The target is the RNA polymerase sigma-70 factor from Rhodospirillales, possibly only one domain of it.

Target sequence: MQSGTPETDAALLRRIKAGDAAATALLVDQYLDRIVSYAFRMLSDRAEAEDVAQDTFIRLWRNLDKWRAEAPLIHWLHRVAYNLCIDRLRKKKPVSLEVTGEPADPFQNPAAALLGVELSEAVRAAIEELPDRQRAAIVFVHQEGMGNIETAAIMEISVEAVESLLSRGRRALRKSLAALRPELEGEI

Starting binder sequence, a minibinder: QKISEEYKKAKQKLMEEASKLIKLYGEVIDDDDDDDDDDDEIDELESKLRQYFQLILQLQRLFYRLR

Here is the predicted structure of the unmutated complex.
Amino acid sequence: MQSGTPETDAALLRRIKAGDAAATALLVDQYLDRIVSYAFRMLSDRAEAEDVAQDTFIRLWRNLDKWRAEAPLIHWLHRVAYNLCIDRLRKKKPVSLEVTGEPADPFQNPAAALLGVELSEAVRAAIEELPDRQRAAIVFVHQEGMGNIETAAIMEISVEAVESLLSRGRRALRKSLAALRPELEGEI
Amino acid sequence: QKISEEYKKAKQKLMEEASKLIKLYGEVIDDDDDDDDDDDEIDELESKLRQYFQLILQLQRLFYRLR
């Protein structure tokens, strides 16, 4: 399906503003799960992730006239969701959010990680243990398929900083997965 | 697939109601005369939109568990 271009997104938003329920359903079908999944990977809490997704879409509805078809809508949605996630993470911590934290061992139960679904949970848990900015960069680039330039714009940092966050995040993930499943480091 | 059909019907109804609220929300925002009554209307509409989107998320979770 070739949905998710700036042009198709603009057409959907015009229909939604006019009250077109089919357009609303298409947009929700196309983007809601992606935003919930992004927020869940950032927050590790389903209820909070759903709250972030709801707030993100409320922001969209408030700004239907302001959105510009310069990039796919999913990028704008991710920027809103990212900022909401960071705000929530800052409220949970009494100190600076981006101090280098030692990731906890995210895979304390290796016996449960033998199936493809359980392997996906192991990767998710490893991502959850990353420092917040490393996690955000990893999720944007490797889970959402964004380029480094787009990721940098969303996170309001330089492309070089994104590259540094990705390098550190990838290294941490590699170590976490290797400790849990040595055969995952072998050749596939 | 009786569950799949019931899911589609429920989802369609939620989308119809949400779409009406989205249109009304845009009209209230566009009719911006900056008094306090408009703020209360905006807050109530946002609360209803959140409620419908919460129901959509709950419906999706139920559908995936019953498949």

None of the binders described here has been made or tested in a laboratory; the structures are computed, and every effect on binding is a prediction.

Model output for Ala18Leu: improved binding to the target, by a clear margin. Position 18 lies in helix 1 of the binder, where the alanine of the starting sequence makes no lasting contact with the target. The leucine that replaces it rests against target Thr24. Elsewhere, binder Phe53 in helix 2 gives up its packing on target Val28, so the gain does not come from simply adding to an unchanged interface. A likely reason for the improvement is that the larger nonpolar side chain buries surface that alanine is too short to reach. Ala18Leu is retained, and the sequence carrying it becomes the parent sequence.

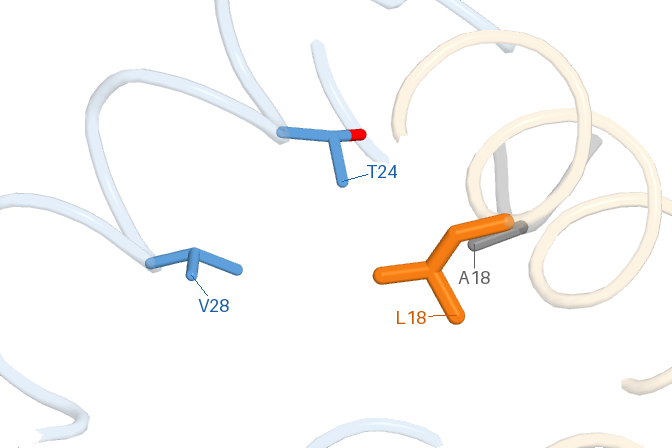
Close-up of Ala18Leu with target residues Thr24 and Val28; the old side chain is gray, the new one orange and the target's residues blue. Throughout, dashed lines are the polar contacts of just the one model drawn; the discussion ignores those that don't recur across predictions.

The binder bearing Ile22Met/Leu49Arg is predicted to stick to the target far worse than the parent sequence. Both positions contribute nonpolar contacts in the parent: Ile22, in helix 1, packs against target Ile16 and Trp61, and Leu49, in helix 2, packs against target Ile58 and Trp61. With the two mutations together, the model no longer settles on a reliable placement of the binder, so no new contacts can be read for either residue. Placing a charged arginine where leucine meets isoleucine and tryptophan is a plausible cause, but the mutations are tested only as a pair and the share of each remains unknown. The parent sequence stays as it is.

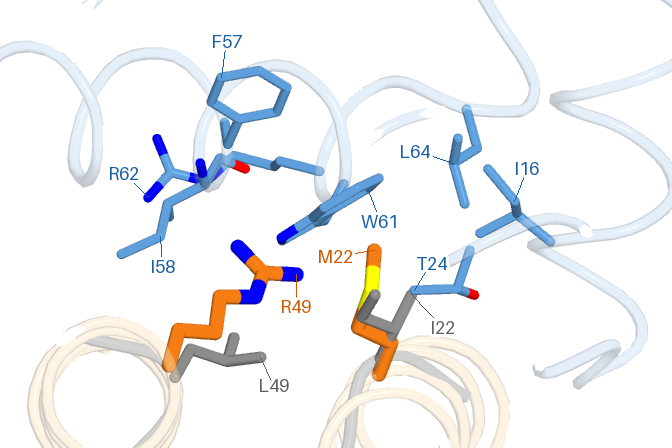
Close-up of Ile22Met/Leu49Arg, laid onto the pose of the earlier design, with target residues Ile16, Thr24, Phe57, Ile58, Trp61, Arg62 and Leu64.

Binding with Met15Ile/Arg50Lys is predicted to improve, again clearly. In helix 1, Met15 packs on target Thr24, Ala25 and Val28, and Ile15 packs on the same three residues. In helix 2, Arg50 forms a salt bridge with target Asp55 and lies against target Ile58; Lys50 keeps both interactions and also packs on target Gln54. Binder Gln60, itself unchanged, gains a hydrogen bond to target Asp33. Both replacements preserve the character of the original side chain, nonpolar at 15 and positive at 50, which probably explains why the existing contacts survive. The contacts do not show which of the two mutations brings the benefit. Both are carried forward in a new parent sequence.

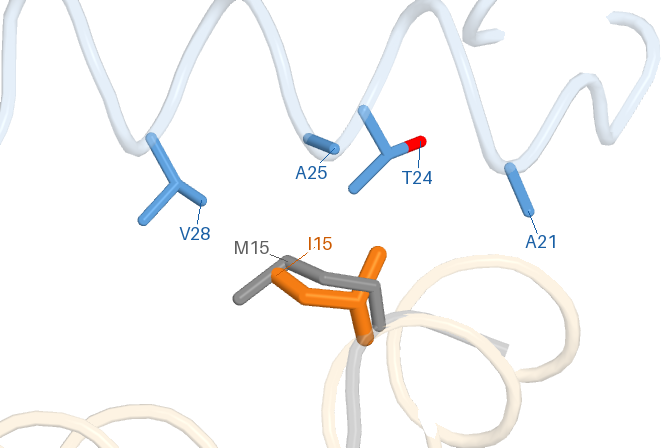
Close-up of Met15Ile with target residues Ala21, Thr24, Ala25 and Val28.

Carrying Ile29Leu, the binder is probably no different a binder from the parent sequence. Residue 29 sits towards the end of helix 1, where isoleucine packs on target Arg62. Leucine makes the same contact. The two side chains have the same atoms in a different branching pattern and are equally nonpolar, so a near-neutral prediction is unsurprising. The mutation is not adopted, and Ile29 remains.

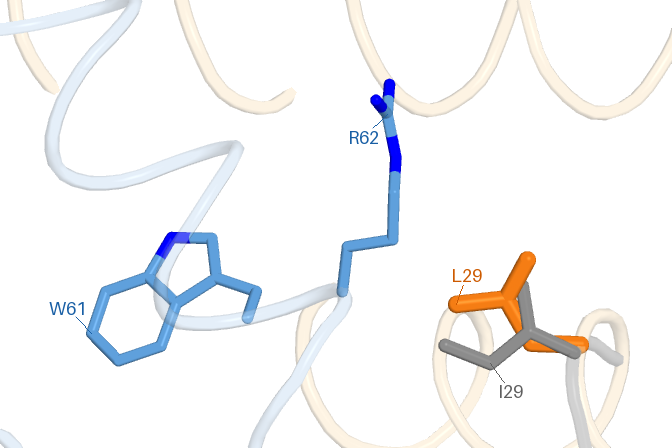
Close-up of Ile29Leu with target residues Trp61 and Arg62.

Leu18Lys, applied to this binder, yields a much looser predicted binder of the target. The mutation returns to position 18 in helix 1, where the leucine introduced earlier packs on target Thr24. With lysine there, the model finds no dependable placement of the binder, and the contacts of the new side chain cannot be described. The probable reason is that a charged side chain is costly to bury at a position that gains from a nonpolar one. Leu18 is kept in the parent sequence.

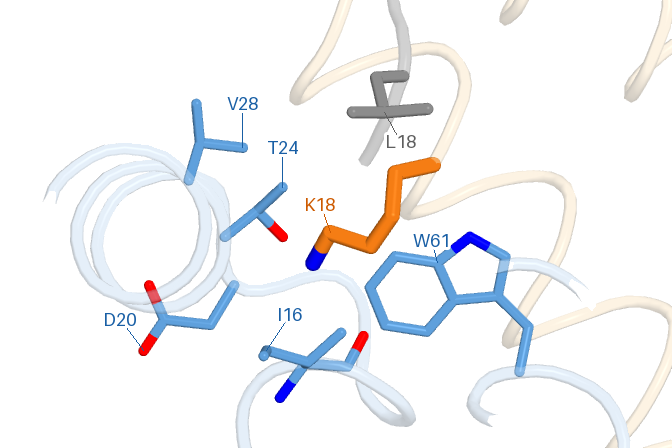
Close-up of Leu18Lys, laid onto the pose of the earlier design, with target residues Ile16, Asp20, Thr24, Val28 and Trp61.

Model output for Ile22Phe/Gln60Tyr: severely impaired binding to the target. In helix 1, Phe22 keeps the packing of Ile22 on target Ile16 and Trp61 and extends it to target Thr24 and Leu64. In helix 2, Tyr60 loses the hydrogen bond that Gln60 makes to target Asp33 and only grazes target Val28, Asp29 and Leu32. The surroundings shift as well. Binder Ile15 now reaches target Ala21, the backbone of binder Leu21 hydrogen-bonds to target Trp61, and binder Tyr25 hydrogen-bonds to the backbone of target Arg62. Against this, binder Ile29 leaves target Arg62, binder Asp30 loses its salt bridge with target Lys17, and binder Gln54 loses its hydrogen bond to target Gln54. Two bulky aromatic rings may force these rearrangements, though the pair does not reveal which ring matters more. Neither mutation is kept.

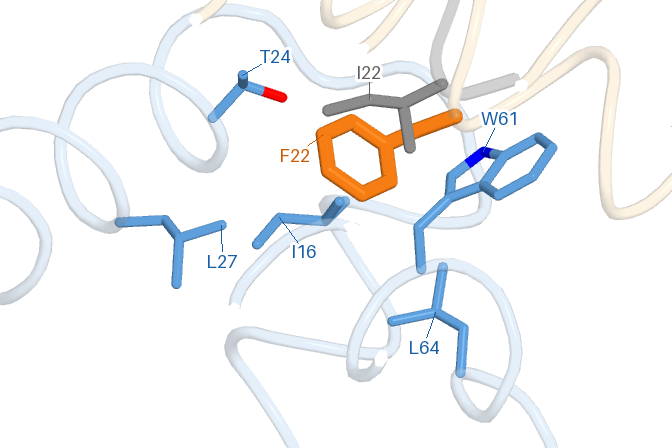
Close-up of Ile22Phe with target residues Ile16, Thr24, Leu27, Trp61 and Leu64.

The binder bearing Tyr64Arg is predicted to stick to the target about as well as the parent sequence. Position 64 lies near the end of helix 2, where the tyrosine makes only slight contact with target Asp33. Arginine forms a salt bridge with that same aspartate, as expected from their opposite charges. The new interaction nevertheless brings no predicted gain, perhaps because a salt bridge exposed to water often contributes little. Tyr64 stays in the parent sequence.

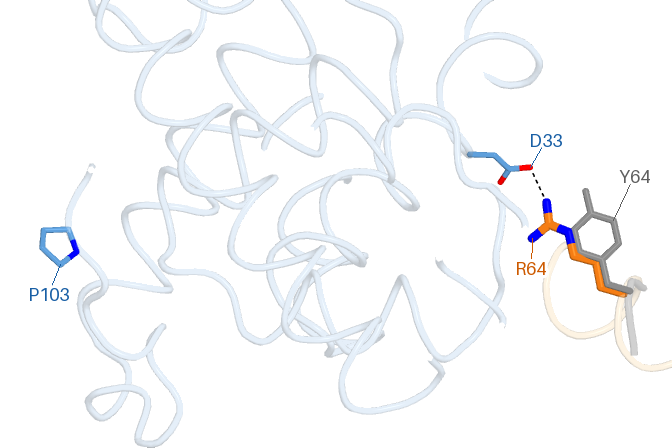
Close-up of Tyr64Arg with target residues Asp33 and Pro103.

Binding with Glu16Pro is predicted to worsen. Glu16 lies in helix 1 and makes only marginal contact with target Ala21, and the proline that replaces it does the same. Nearby, binder Ile15 adds packing on target Ala21, while binder Gln60 in helix 2 loses its hydrogen bond to target Asp33. The direct contacts at position 16 therefore do not account for the result. Proline tends to disfavor helices, which may contribute here, although the contacts do not demonstrate it. The parent sequence keeps Glu16.

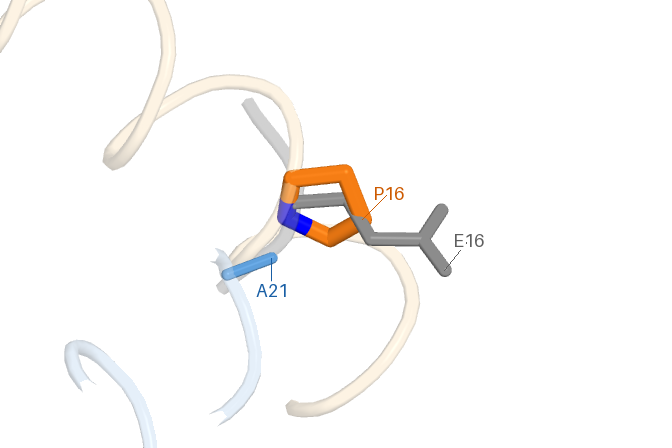
Close-up of Glu16Pro with target residue Ala21.

Carrying Gln54Arg, the binder is probably no different a binder from the parent sequence. Gln54, in helix 2, hydrogen-bonds to target Glu50 and target Gln54. Arginine gives up both hydrogen bonds and retains only a light touch on target Gln54. That their loss costs so little suggests these polar contacts add little to the predicted binding. The mutation is set aside, and Gln54 remains.

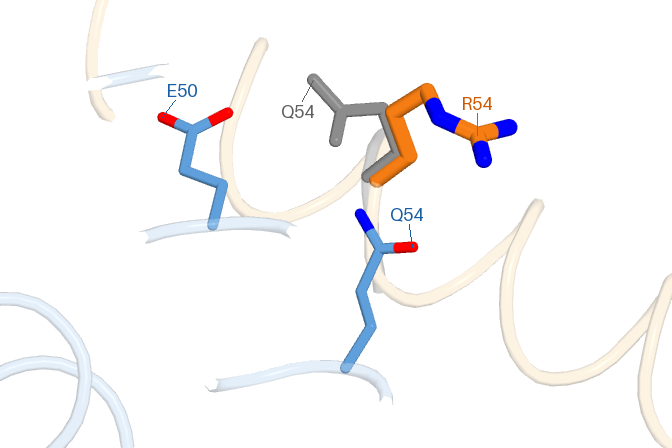
Close-up of Gln54Arg with target residues Glu50 and Gln54.

Arg61Phe, applied to this binder, yields a predicted binder of the target equivalent to the parent sequence. Arg61 is in helix 2, where it forms a salt bridge with target Glu50 but also lies against target Arg46, which carries the same positive charge. Phenylalanine abandons the salt bridge and keeps the packing on target Arg46. Losing an attraction and a repulsion together may leave the balance nearly unchanged. Arg61 is retained.

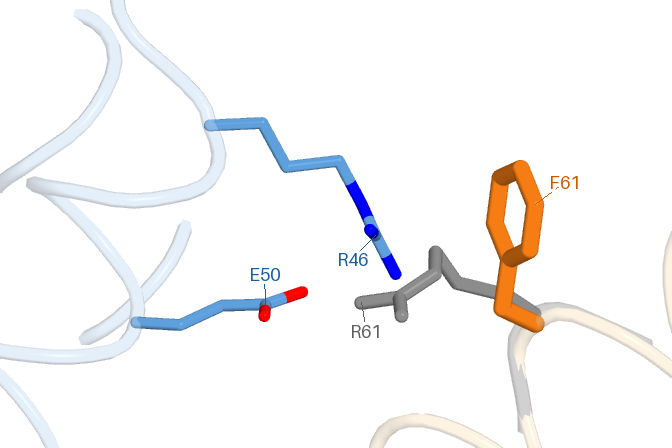
Close-up of Arg61Phe with target residues Arg46 and Glu50.

Model output for Ile15Ala: strongly impaired binding to the target. Ile15, in helix 1, packs on target Thr24, Ala25 and Val28; alanine reaches only target Ala25. The losses extend along the helix, as binder Ser19 no longer packs on target Thr24 and binder Lys23 no longer packs on target Ala18 or Gly19. The shorter side chain probably leaves a gap in a nonpolar part of the interface. Ile15 stays in the parent sequence.

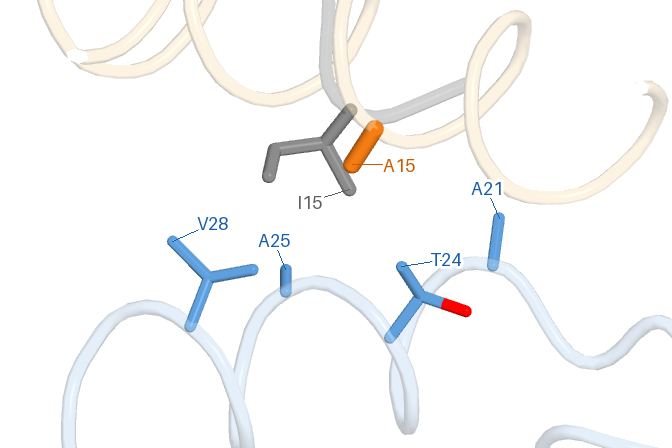
Close-up of Ile15Ala with target residues Ala21, Thr24, Ala25 and Val28.

The binder bearing Phe53Leu is predicted to stick to the target better than the parent sequence, by a clear margin. Phe53, in helix 2, packs on target Leu32, Phe57 and Trp61. Leucine keeps target Leu32 and Trp61, releases Phe57 and takes up target Gln54 instead. In helix 1, binder Leu18 now also packs on target Trp61. The smaller nonpolar side chain may allow the two helices to sit more comfortably on the target, but this is only an inference. Phe53Leu is carried forward, giving a new parent sequence.

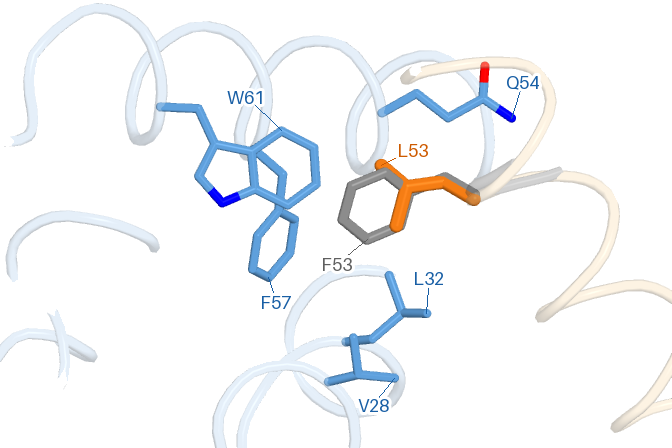
Close-up of Phe53Leu with target residues Val28, Leu32, Gln54, Phe57 and Trp61.

Binding with Lys2Ile/Glu41Arg is predicted to hold. Position 2 is near the start of helix 1 and position 41 is in helix 2; neither has a lasting contact with the target before or after mutation. The one change noted at the interface is that binder Arg61 comes close to target Arg46, a pairing of like charges. Residues so remote from the target would be expected to have little direct influence. Neither mutation is adopted.

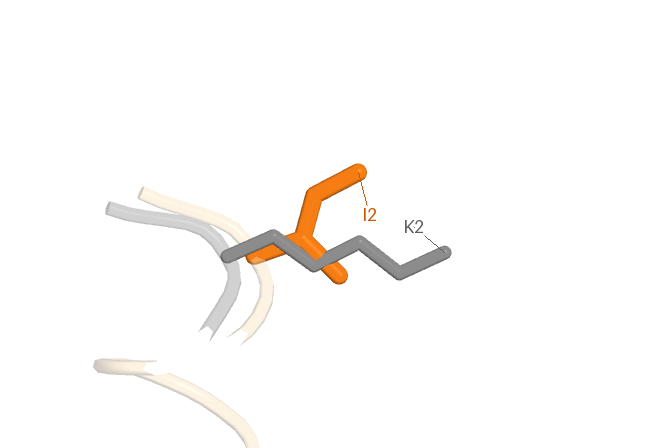
Close-up of Lys2Ile, with no target residue close enough to be drawn.

Carrying Lys20Pro, the binder is probably no different a binder from the parent sequence. Lys20 lies in helix 1 without a steady contact to the target, and proline has none either. Binder Leu53 loses its packing on target Leu32, with no appreciable predicted cost. The absence of direct contact fits the neutral result, although it does not explain why proline is tolerated within this helix. Lys20 is kept.

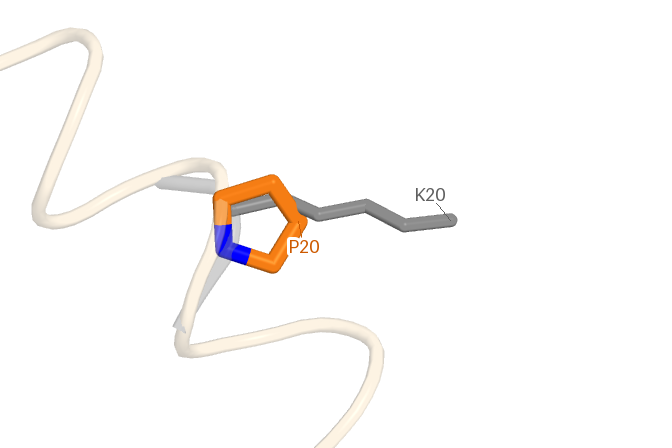
Close-up of Lys20Pro, with no target residue close enough to be drawn.

Ile29Leu, applied to this binder, yields a predicted binder of the target equivalent to the parent sequence. This is the same mutation in helix 1 as before, now made in the sequence that carries Leu53. Isoleucine and leucine again both pack on target Arg62. The similar size and polarity of the two side chains remain the simplest explanation. Ile29 is retained.

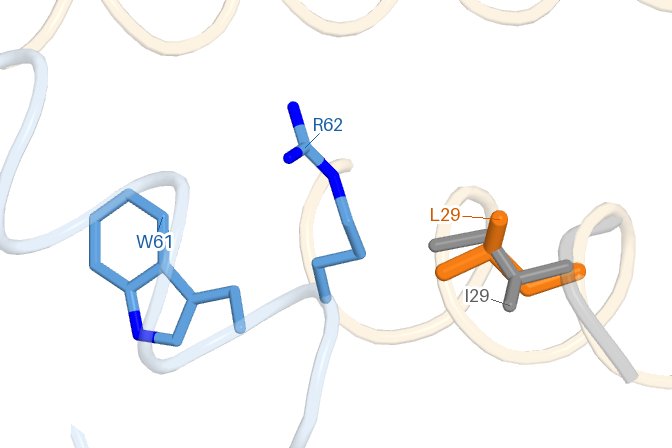
Close-up of Ile29Leu, in the sequence carrying Leu53, with target residues Trp61 and Arg62.

Model output for Gln54Trp: unaltered binding to the target. In helix 2, Gln54 hydrogen-bonds to target Glu50 and Gln54, whereas tryptophan merely brushes against both. Binder Leu53 gains packing on target Phe57, and binder Gln58 gains a hydrogen bond to target Glu50. These gains may offset the lost hydrogen bonds. The parent sequence keeps Gln54.

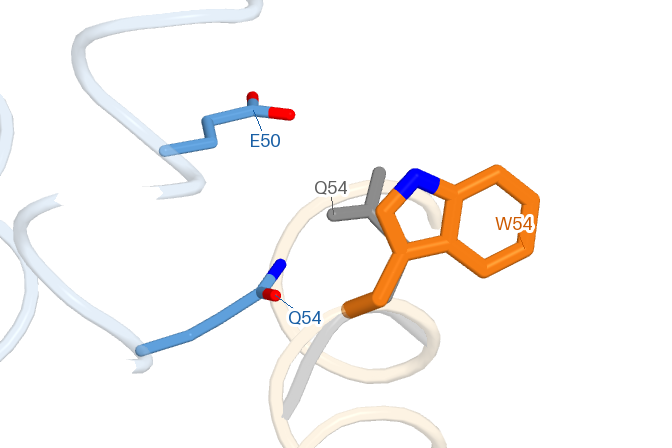
Close-up of Gln54Trp with target residues Glu50 and Gln54.

The best design overall is thus the parent sequence carrying Ala18Leu, Met15Ile, Arg50Lys and Phe53Leu, and it is predicted to bind far better than the starting sequence.

Final binder sequence: QKISEEYKKAKQKLIEELSKLIKLYGEVIDDDDDDDDDDDEIDELESKLKQYLQLILQLQRLFYRLR

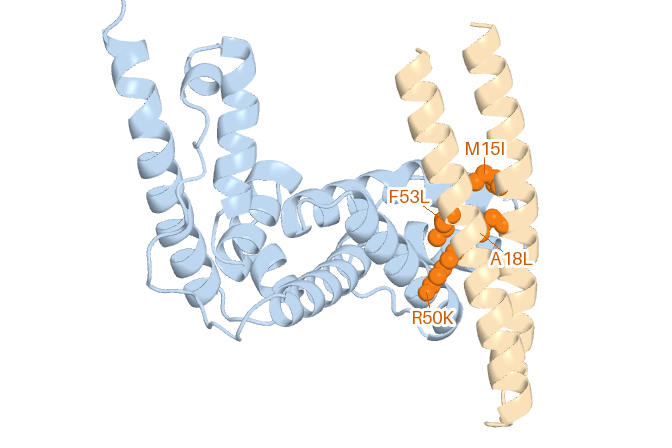
The whole final complex, with the target in pale blue, the binder in pale orange and the side chains that differ from the start as orange spheres.

Taken together, the predictions favor a binder that lays two helices on the target and fills its nonpolar surface closely. In helix 1, position 15 needs a branched or longer nonpolar side chain against target Thr24, Ala25 and Val28, since alanine is too small. Position 18 calls for leucine rather than alanine or lysine. Ile22 and Leu49 meet around target Trp61 and are best left nonpolar, although the mutations there are tested only in pairs. At position 53, leucine is favored over phenylalanine, so a larger ring is not automatically better. At position 50, a positive charge suits target Asp55; lysine is present in the better design, but its advantage over arginine is not isolated. Positions 29, 54, 61 and 64 tolerate the changes tried, and a new salt bridge or a lost hydrogen bond there makes little predicted difference. The main things to avoid are charge on the nonpolar face of helix 1 and the loss of bulk at position 15. Proline in helix 1 calls for caution, as it is unfavorable at position 16 yet tolerated at position 20.